Interviewer: What is the target, and where does the binder sit?

Designer: It is a bacterial Pleckstrin homology domain-containing protein from Sulfolobaceae. The site is a hydrophobic helix with neighboring strands and loops, edged by positive charges. All structures and binding outcomes here come from computational prediction, not measurement.

Interviewer: The target sequence is: MVQICIKGDNLIIKLKGFEKVVALKGSLKIPFNCVGRVAYVKDLDDTEKEQIYPKMRLGGLSIGEILYGGFTTSLGLAFFATKKLERSIVIYIKCSFPYKIVVIEVSDSETLSELEKKLKNSDSSD

The starting design, an 86-residue helical minibinder, is: DEEEEEEINIANLIEVAFNSKKLKKLMEEFDKLENIDFKEAFKFLKKLVRKRRKKNGGKKFLSIKDNIEILDEFFKKVIEENKKKQ

This is the structural model for those sequences.
């Protein structure tokens, strides 16, 4: 499972122990103003699911539903850290950053709730 | 085919690592390490899986006991090598 936390002006995504090895990466540091939409993969429509579906593995592990590492998608370069897409969130990146999307399975529902709350407060829509 | 089997065995280690109380302390110590060469660590992990499969007569899947022993050896070795660089 992946931990997320908000530290200053950044969203920090930390992989733990063994996941770091298979993903070939220990963490991501994303400026919070670059974080666009955050959604549960299970709530995406068929077109949106196709857009985030991994196509080519660039490095890491890909077997069945288990995805760790860098992949291409129709939206561009993506980082995956998940054992099942239906349990994942997708984070869309709206700046120039190595990845266009990040698809992760988070273990901490309280931190996820905090993220959703901060995105709502920074967005006038709700 | 053998490459797919190897990746399946590696994926099974993810589940074992998350569920093993025996490995918790080693993983906490591993998480404190800096400057880990993840490519080399992954290569080493693959070698451990191959060695254990060969010892078991080339069976497709390793037991939970085998997976715990692989992870124990993996974490101890990486921690030990990292300390030598200090």
């Amino acid at each position: 499972m992946v931990q997320i936390c908000i530290k200053g002006d950044n969203l920090i995504i930390k992989l733990k122990g063994f996941e770091k090895v298979v993903a070939l990466k220990g963490s991501l540091k994303i400026p919070f103003n670059c974080v666009g939409r955050v959604a549960y993969v299970k709530d995406l429509d068929d077109t949106e699911k196709e857009q985030i579906y991994p196509k080519m593995r660039l490095g890491g592990l890909s077997i069945g539903e288990i995805l760790y590492g860098g992949f291409t998608t129709s939206l561009g370069l993506a980082f995956f850290a998940t054992k099942k897409l239906e349990r994942s969130i997708v984070i869309y990146i709206k700046c120039s950053f190595p990845y266009k999307i990040v698809v992760i399975e988070v273990s901490d529902s309280e931190t996820l709730s905090e993220l959703e709350k901060k995105l709502k407060n920074s967005d006038s829509s709700d | 085919d053998e490459e797919e089997e190897e990746e399946i065995n590696i994926a099974n280690l993810i589940e074992v690592a998350f569920n093993s109380k025996k490995l918790k302390k080693l993983m906490e110590e591993f998480d404190k390490l800096e400057n880990i060469d993840f490519k080399e660590a992954f290569k080493f992990l693959k070698k451990l899986v191959r060695k254990r499969r060969k010892k078991n007569g080339g069976k497709k899947f390793l037991s939970i006991k085998d997976n715990i022993e692989i992870l124990d050896e993996f974490f101890k070795k990486v921690i030990e090598e990292n300390k030598k660089k200090q």

How does a mutant with the replacements E15T and F30L fare?

Designer: Binder Glu15, in helix 1, forms a salt bridge with target Lys83, while Phe30, in helix 2, rests against target Gly17, Lys20 and Val21. The pair is predicted to impair binding, so the start remains the running best. The mutant cannot be placed reliably. Losing either the charge or the ring could be responsible.

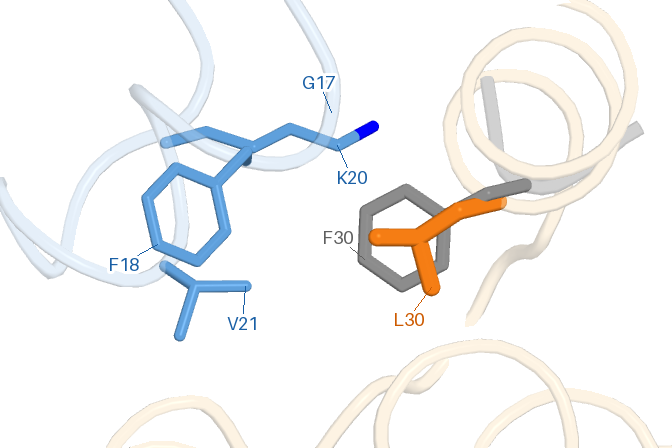
F30L beside target Gly17, Phe18, Lys20 and Val21, with the old side chain gray, the new one orange and target residues blue. These views use one predicted model apiece and draw its polar contacts as dashes; the text follows the consensus of the predictions, so the two can differ.

Interviewer: What about L13M?

Designer: Leu13, in binder helix 1, touches target Phe18. The replacement is predicted to improve binding greatly and becomes the running best. Methionine keeps that contact, binder Ile10 joins it, and binder Glu7 and Ala11 reach target Ile63, although binder Phe38 loses target Val21. The flexible, unbranched side chain may let helix 1 settle more snugly.

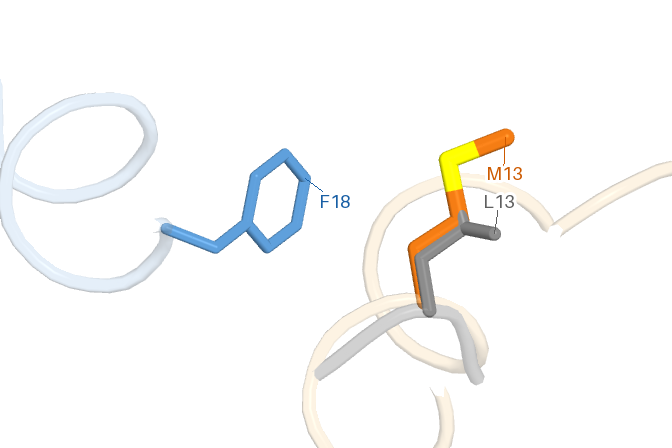
L13M beside target Phe18.

Interviewer: With Met13 in place, what does A11L do?

Designer: Binder Ala11, in helix 1, lies against target Ile63. This mutant comes out far behind in the prediction and is dropped. Leucine touches target Leu61, Ser62 and Ile63, while binder Ala17 loses target Phe18. Its shape may shift the helix, so extra contacts need not mean a better fit.

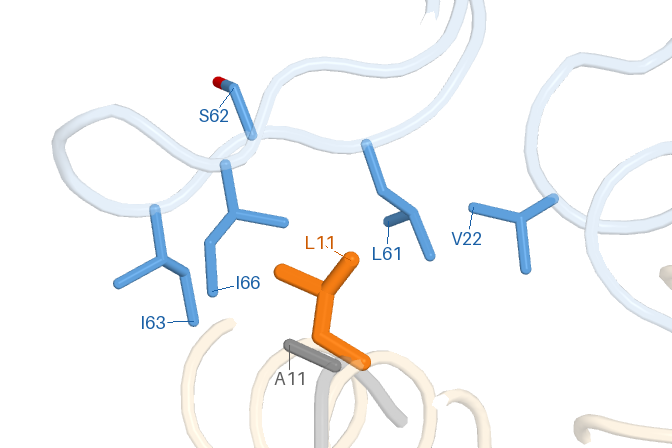
A11L among target Val22, Leu61, Ser62, Ile63 and Ile66.

Interviewer: And A11E?

Designer: It replaces the same alanine by target Ile63. The predicted effect is strongly negative, so Ala11 stays. No dependable arrangement of the complex emerges, perhaps because a carboxylate must give up water to sit against this hydrophobic surface.

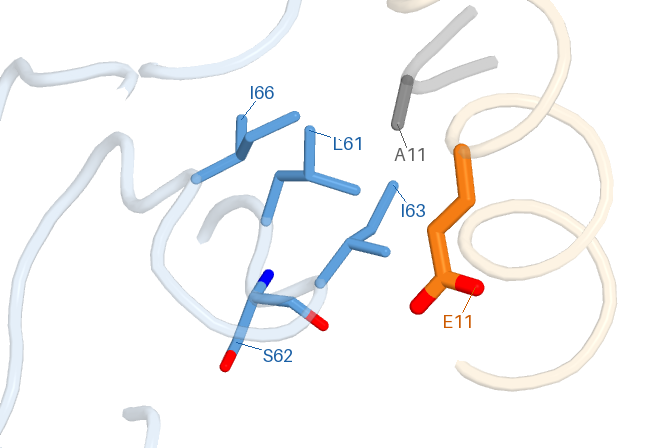
A11E near target Leu61, Ser62, Ile63 and Ile66.

Interviewer: How about F42Y with F61L?

Designer: Phe42, in binder helix 3, contacts target Val21, Val22 and Leu24, whereas binder Phe61 sits in a loop with no consistent target partner. The pair is favored by the calculation, and both join Met13 in the running best. Tyr42 touches the same residues, and binder Leu61 still has no partner. The contacts do not explain the gain or reveal which replacement provides it.

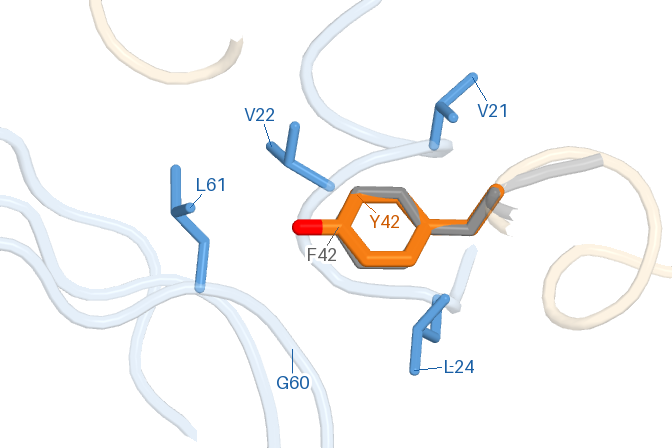
F42Y with target Val21, Val22, Leu24, Gly60 and Leu61.

Interviewer: What happens with F38E and Y42V?

Designer: Both are in binder helix 3. Phe38 covers target Lys20, Leu24, Lys25 and Gly26, and Tyr42 covers target Val21, Val22 and Leu24. The combination is predicted to be very harmful and is discarded. The binder's placement becomes uncertain. Removing both rings probably sacrifices hydrophobic surface that a negative charge near the lysines cannot make up for.

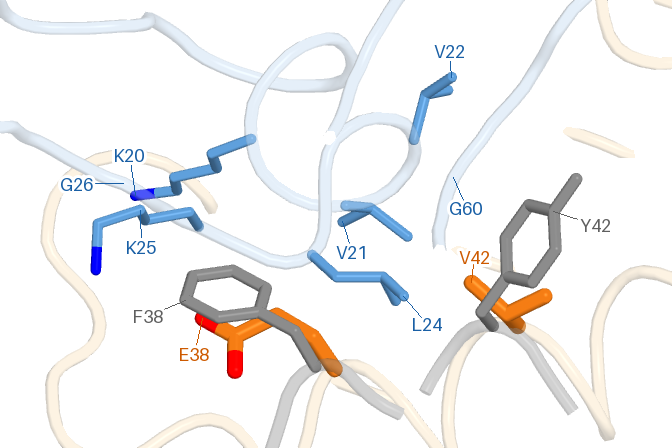
F38E and Y42V with target Lys20, Val21, Val22, Leu24, Lys25, Gly26 and Gly60.

Interviewer: And F18E together with L45A?

Designer: The binder's own Phe18, in helix 1, has no consistent target contact in the running best. Leu45, in helix 3, touches the target's Phe18. This mutant comes out ahead in the prediction, and both replacements carry forward.

Binder Glu18 forms a salt bridge with target Lys83 and a hydrogen bond to the backbone of target Met1, though it approaches the like-charged target Glu19. Ala45 still touches target Phe18. Elsewhere, binder Ile10 and Ile14 gain target Val22 and binder Phe38 regains target Val21, while some other contacts lapse. The polar links may help, or alanine may leave more room for the target's ring, but the two cannot be separated.

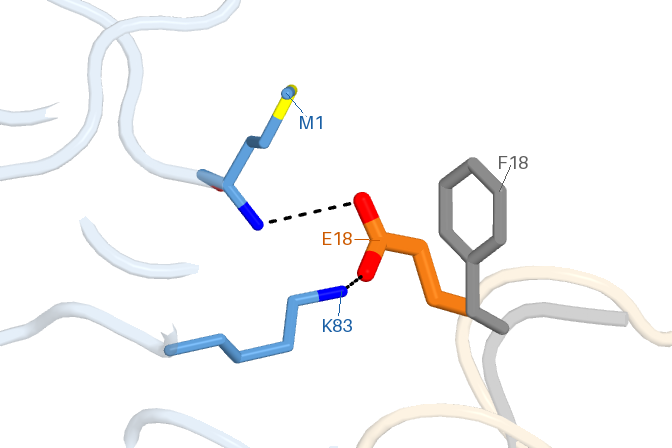
F18E with target Met1 and Lys83.

Interviewer: What do A11K and F74K do?

Designer: Binder Ala11 now touches target Ile66, and Phe74, in helix 4, lies against target Phe18 and Val21. They are strongly disfavored by the calculation, and neither is kept. No trustworthy binding geometry appears. Both put positive charge at hydrophobic contacts on a lysine-rich site, so either could be at fault.

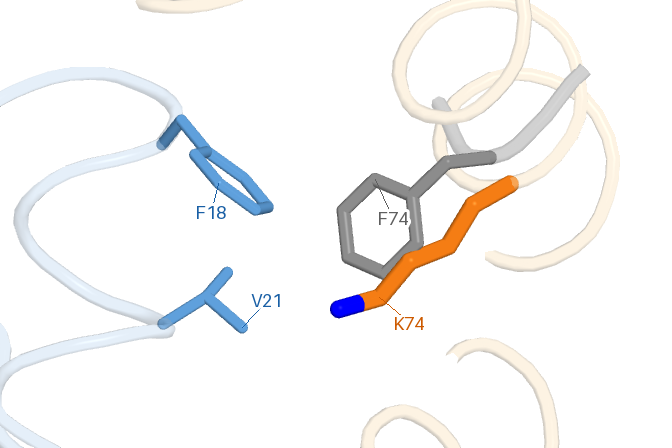
F74K, laid onto the earlier design's pose, beside target Phe18 and Val21.

Interviewer: What about F38L alone?

Designer: Binder Phe38 spans target Lys20, Val21, Leu24, Lys25 and Gly26. The replacement is predicted to be harmless but brings no clear gain, so phenylalanine stays. Leucine reaches all of those except Gly26, suggesting that a sizable hydrophobic side chain suffices without being aromatic.

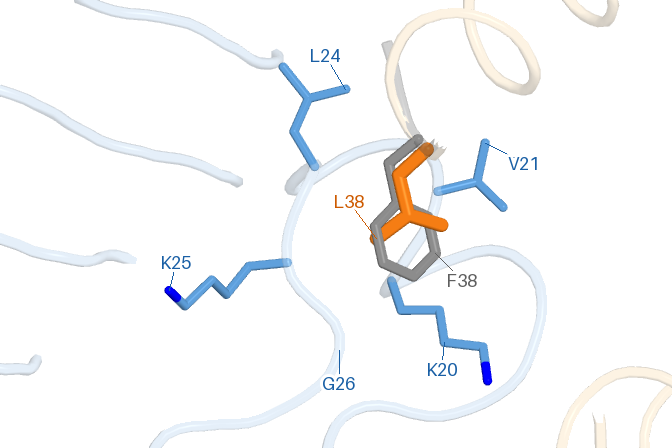
F38L against target Lys20, Val21, Leu24, Lys25 and Gly26.

Interviewer: And I8K?

Designer: Ile8, in binder helix 1, contacts target Ile63. The mutant comes out about level in the prediction, leaving the running best unchanged. Lysine keeps the contact, plausibly through its hydrocarbon stem while its charged tip stays in water.

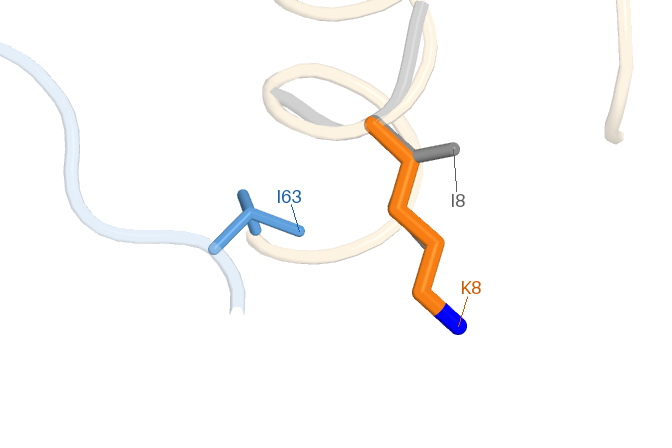
I8K beside target Ile63.

Interviewer: How do F30Y and F74W fare?

Designer: Binder Phe30 meets target Gly17, Lys20 and Val21, and binder Phe74 meets target Phe18 and Val21. The predicted effect is negative, so both phenylalanines remain. Tyr30 adds a hydrogen bond to the backbone of target Gly17 but loses Val21. Trp74 keeps its partners, yet neighboring binder Phe75 loses target Gly17 and Phe18. Either enlarged side chain may disturb a closely fitted cluster.

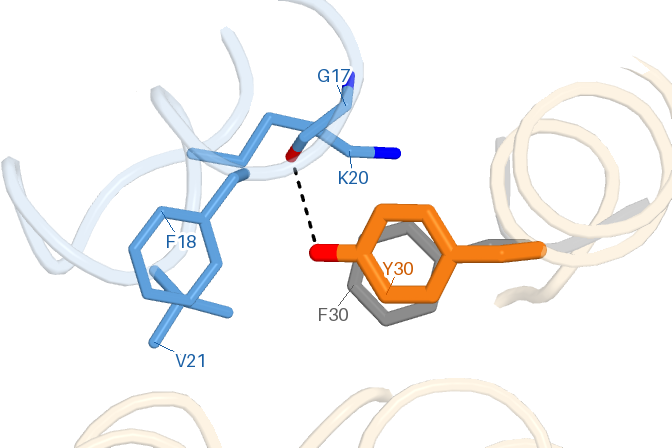
F30Y with target Gly17, Phe18, Lys20 and Val21.

Interviewer: What about N12F with A41P?

Designer: Asn12, in binder helix 1, has no lasting target contact, and Ala41, in helix 3, only grazes target Val21. The pair is predicted to impair binding severely and is dropped. Neither new residue gains a partner, while binder Ala11 loses target Ile66, binder Glu18 loses target Met1, and binder Phe38 loses target Val21. Proline lacks the backbone hydrogen that helices use for bonding and may distort helix 3, though Phe12 could contribute too.

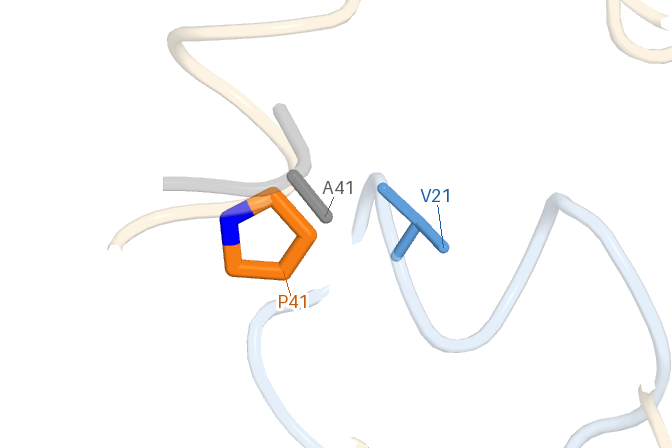
A41P beside target Val21.

Interviewer: And A17W with F74I?

Designer: Ala17, in binder helix 1, just brushes target Phe18, while binder Phe74 contacts that ring and target Val21. This mutant falls far behind in the prediction and is set aside. Its position on the target is unresolved. Tryptophan may crowd target Phe18, isoleucine may cover it poorly, or both.

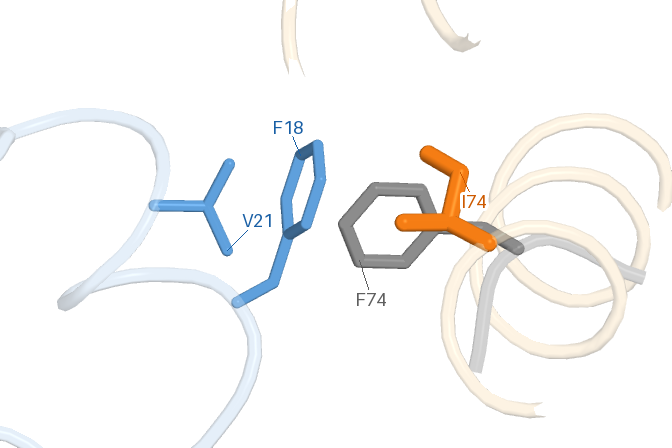
F74I, laid onto the earlier design's pose, beside target Phe18 and Val21.

Interviewer: What does E4L do?

Designer: Glu4, near the start of binder helix 1, makes only glancing contact with target Ile63. The predicted effect is neutral, and Glu4 stays. Leucine hardly reaches Ile63 either, so the position is probably too peripheral for added hydrophobicity to matter.

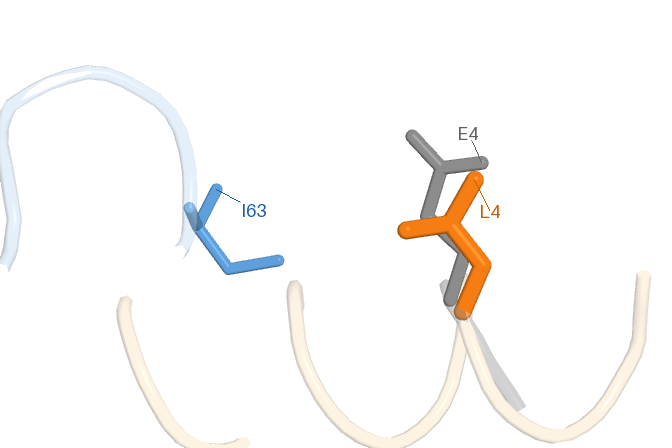
E4L near target Ile63.

Interviewer: How about A11F and F38V?

Designer: Binder Ala11 touches target Ile66, and binder Phe38 lies across target Lys20, Val21 and Leu24 through Gly26. The pair is predicted to be harmful and is not kept. Phe11 reaches target Ile66 and Lys83, but binder Glu7, Ile8 and Ile10 lose target Leu61, Ile63 and Phe18, respectively. Val38 retains only target Leu24. A shifted helix 1 or valine's short reach could explain it.

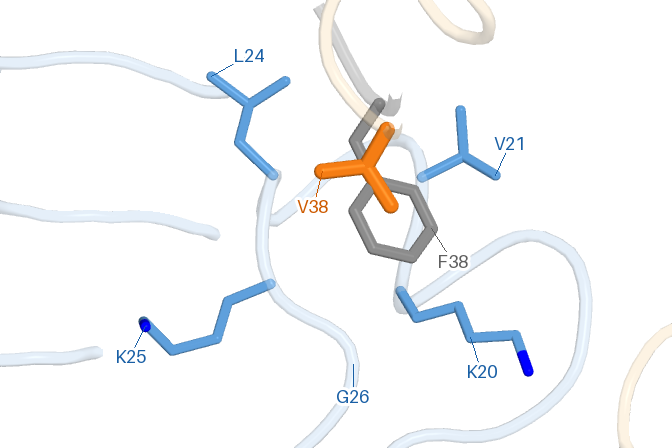
F38V with target Lys20, Val21, Leu24, Lys25 and Gly26.

Interviewer: And E15A with F38Y?

Designer: Binder Glu15 pairs with target Lys83, and Phe38 covers that same stretch of target helix and loop. The calculation favors neither this mutant nor the running best, which stays. Tyrosine preserves the ring's contacts, while alanine gives up the salt bridge. That bridge seems dispensable here, perhaps because binder Glu18 also pairs with Lys83.

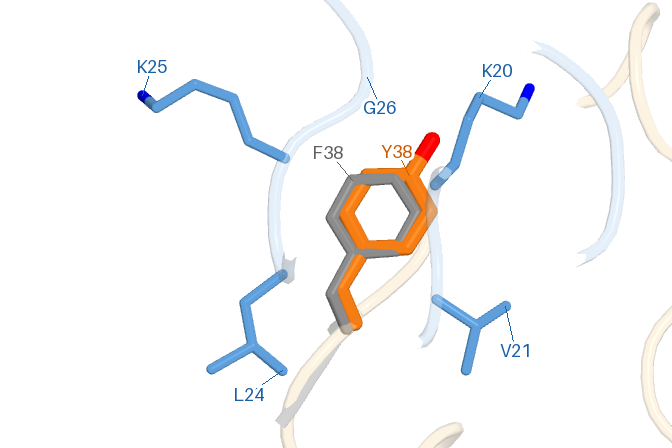
F38Y with target Lys20, Val21, Leu24, Lys25 and Gly26.

Interviewer: Which design is best overall?

Designer: The one carrying L13M, F18E, F42Y, L45A and F61L. It comes out far ahead of the start in the prediction, with a confidently modelled interface.

Its sequence is: DEEEEEEINIANMIEVAENSKKLKKLMEEFDKLENIDFKEAYKFAKKLVRKRRKKNGGKKLLSIKDNIEILDEFFKKVIEENKKKQ

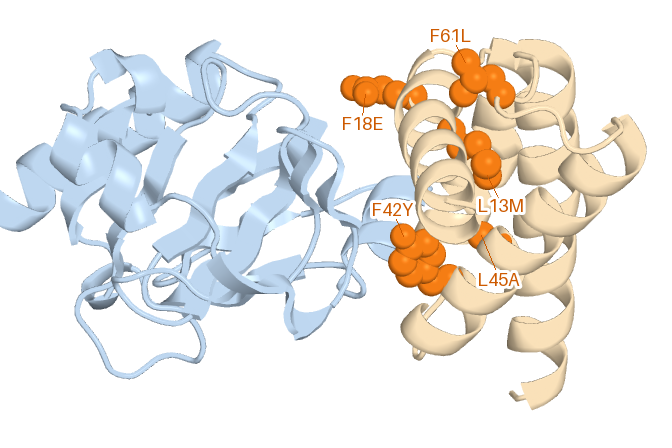
The whole final complex, with the target pale blue, the binder pale orange and side chains that differ from the start as orange spheres.

Interviewer: So what does this target want from a binder?

Designer: The predictions favor a close hydrophobic fit around target Phe18, Val21 and Val22, supplied by binder Ile10, Met13, Ile14, Phe30, Tyr42, Ala45, Leu71, Phe74 and Phe75. Flexible methionine at position 13 is the only gain traced to a single replacement, since the others arrive in pairs. Binder position 38 suits a sizable hydrophobic side chain, with phenylalanine, leucine and apparently tyrosine all serving.

Around the rim, the favored design sets acidic residues against positive ones: binder Glu7 with target Arg57, binder Asp31 with target Lys20, and binder Glu15 and Glu18 with target Lys83. Binder positions 4, 8 and probably 15 tolerate the replacements tried.

Interviewer: And what should a binder avoid?

Designer: The predictions favor keeping alanine at binder position 11, where leucine and glutamate each fare much worse. With less certainty, because the evidence comes from paired replacements, they argue against charges within the hydrophobic patch, changing Phe30 or Phe74, shrinking positions 38 and 42 to valine, bulk at position 17, and proline in helix 3.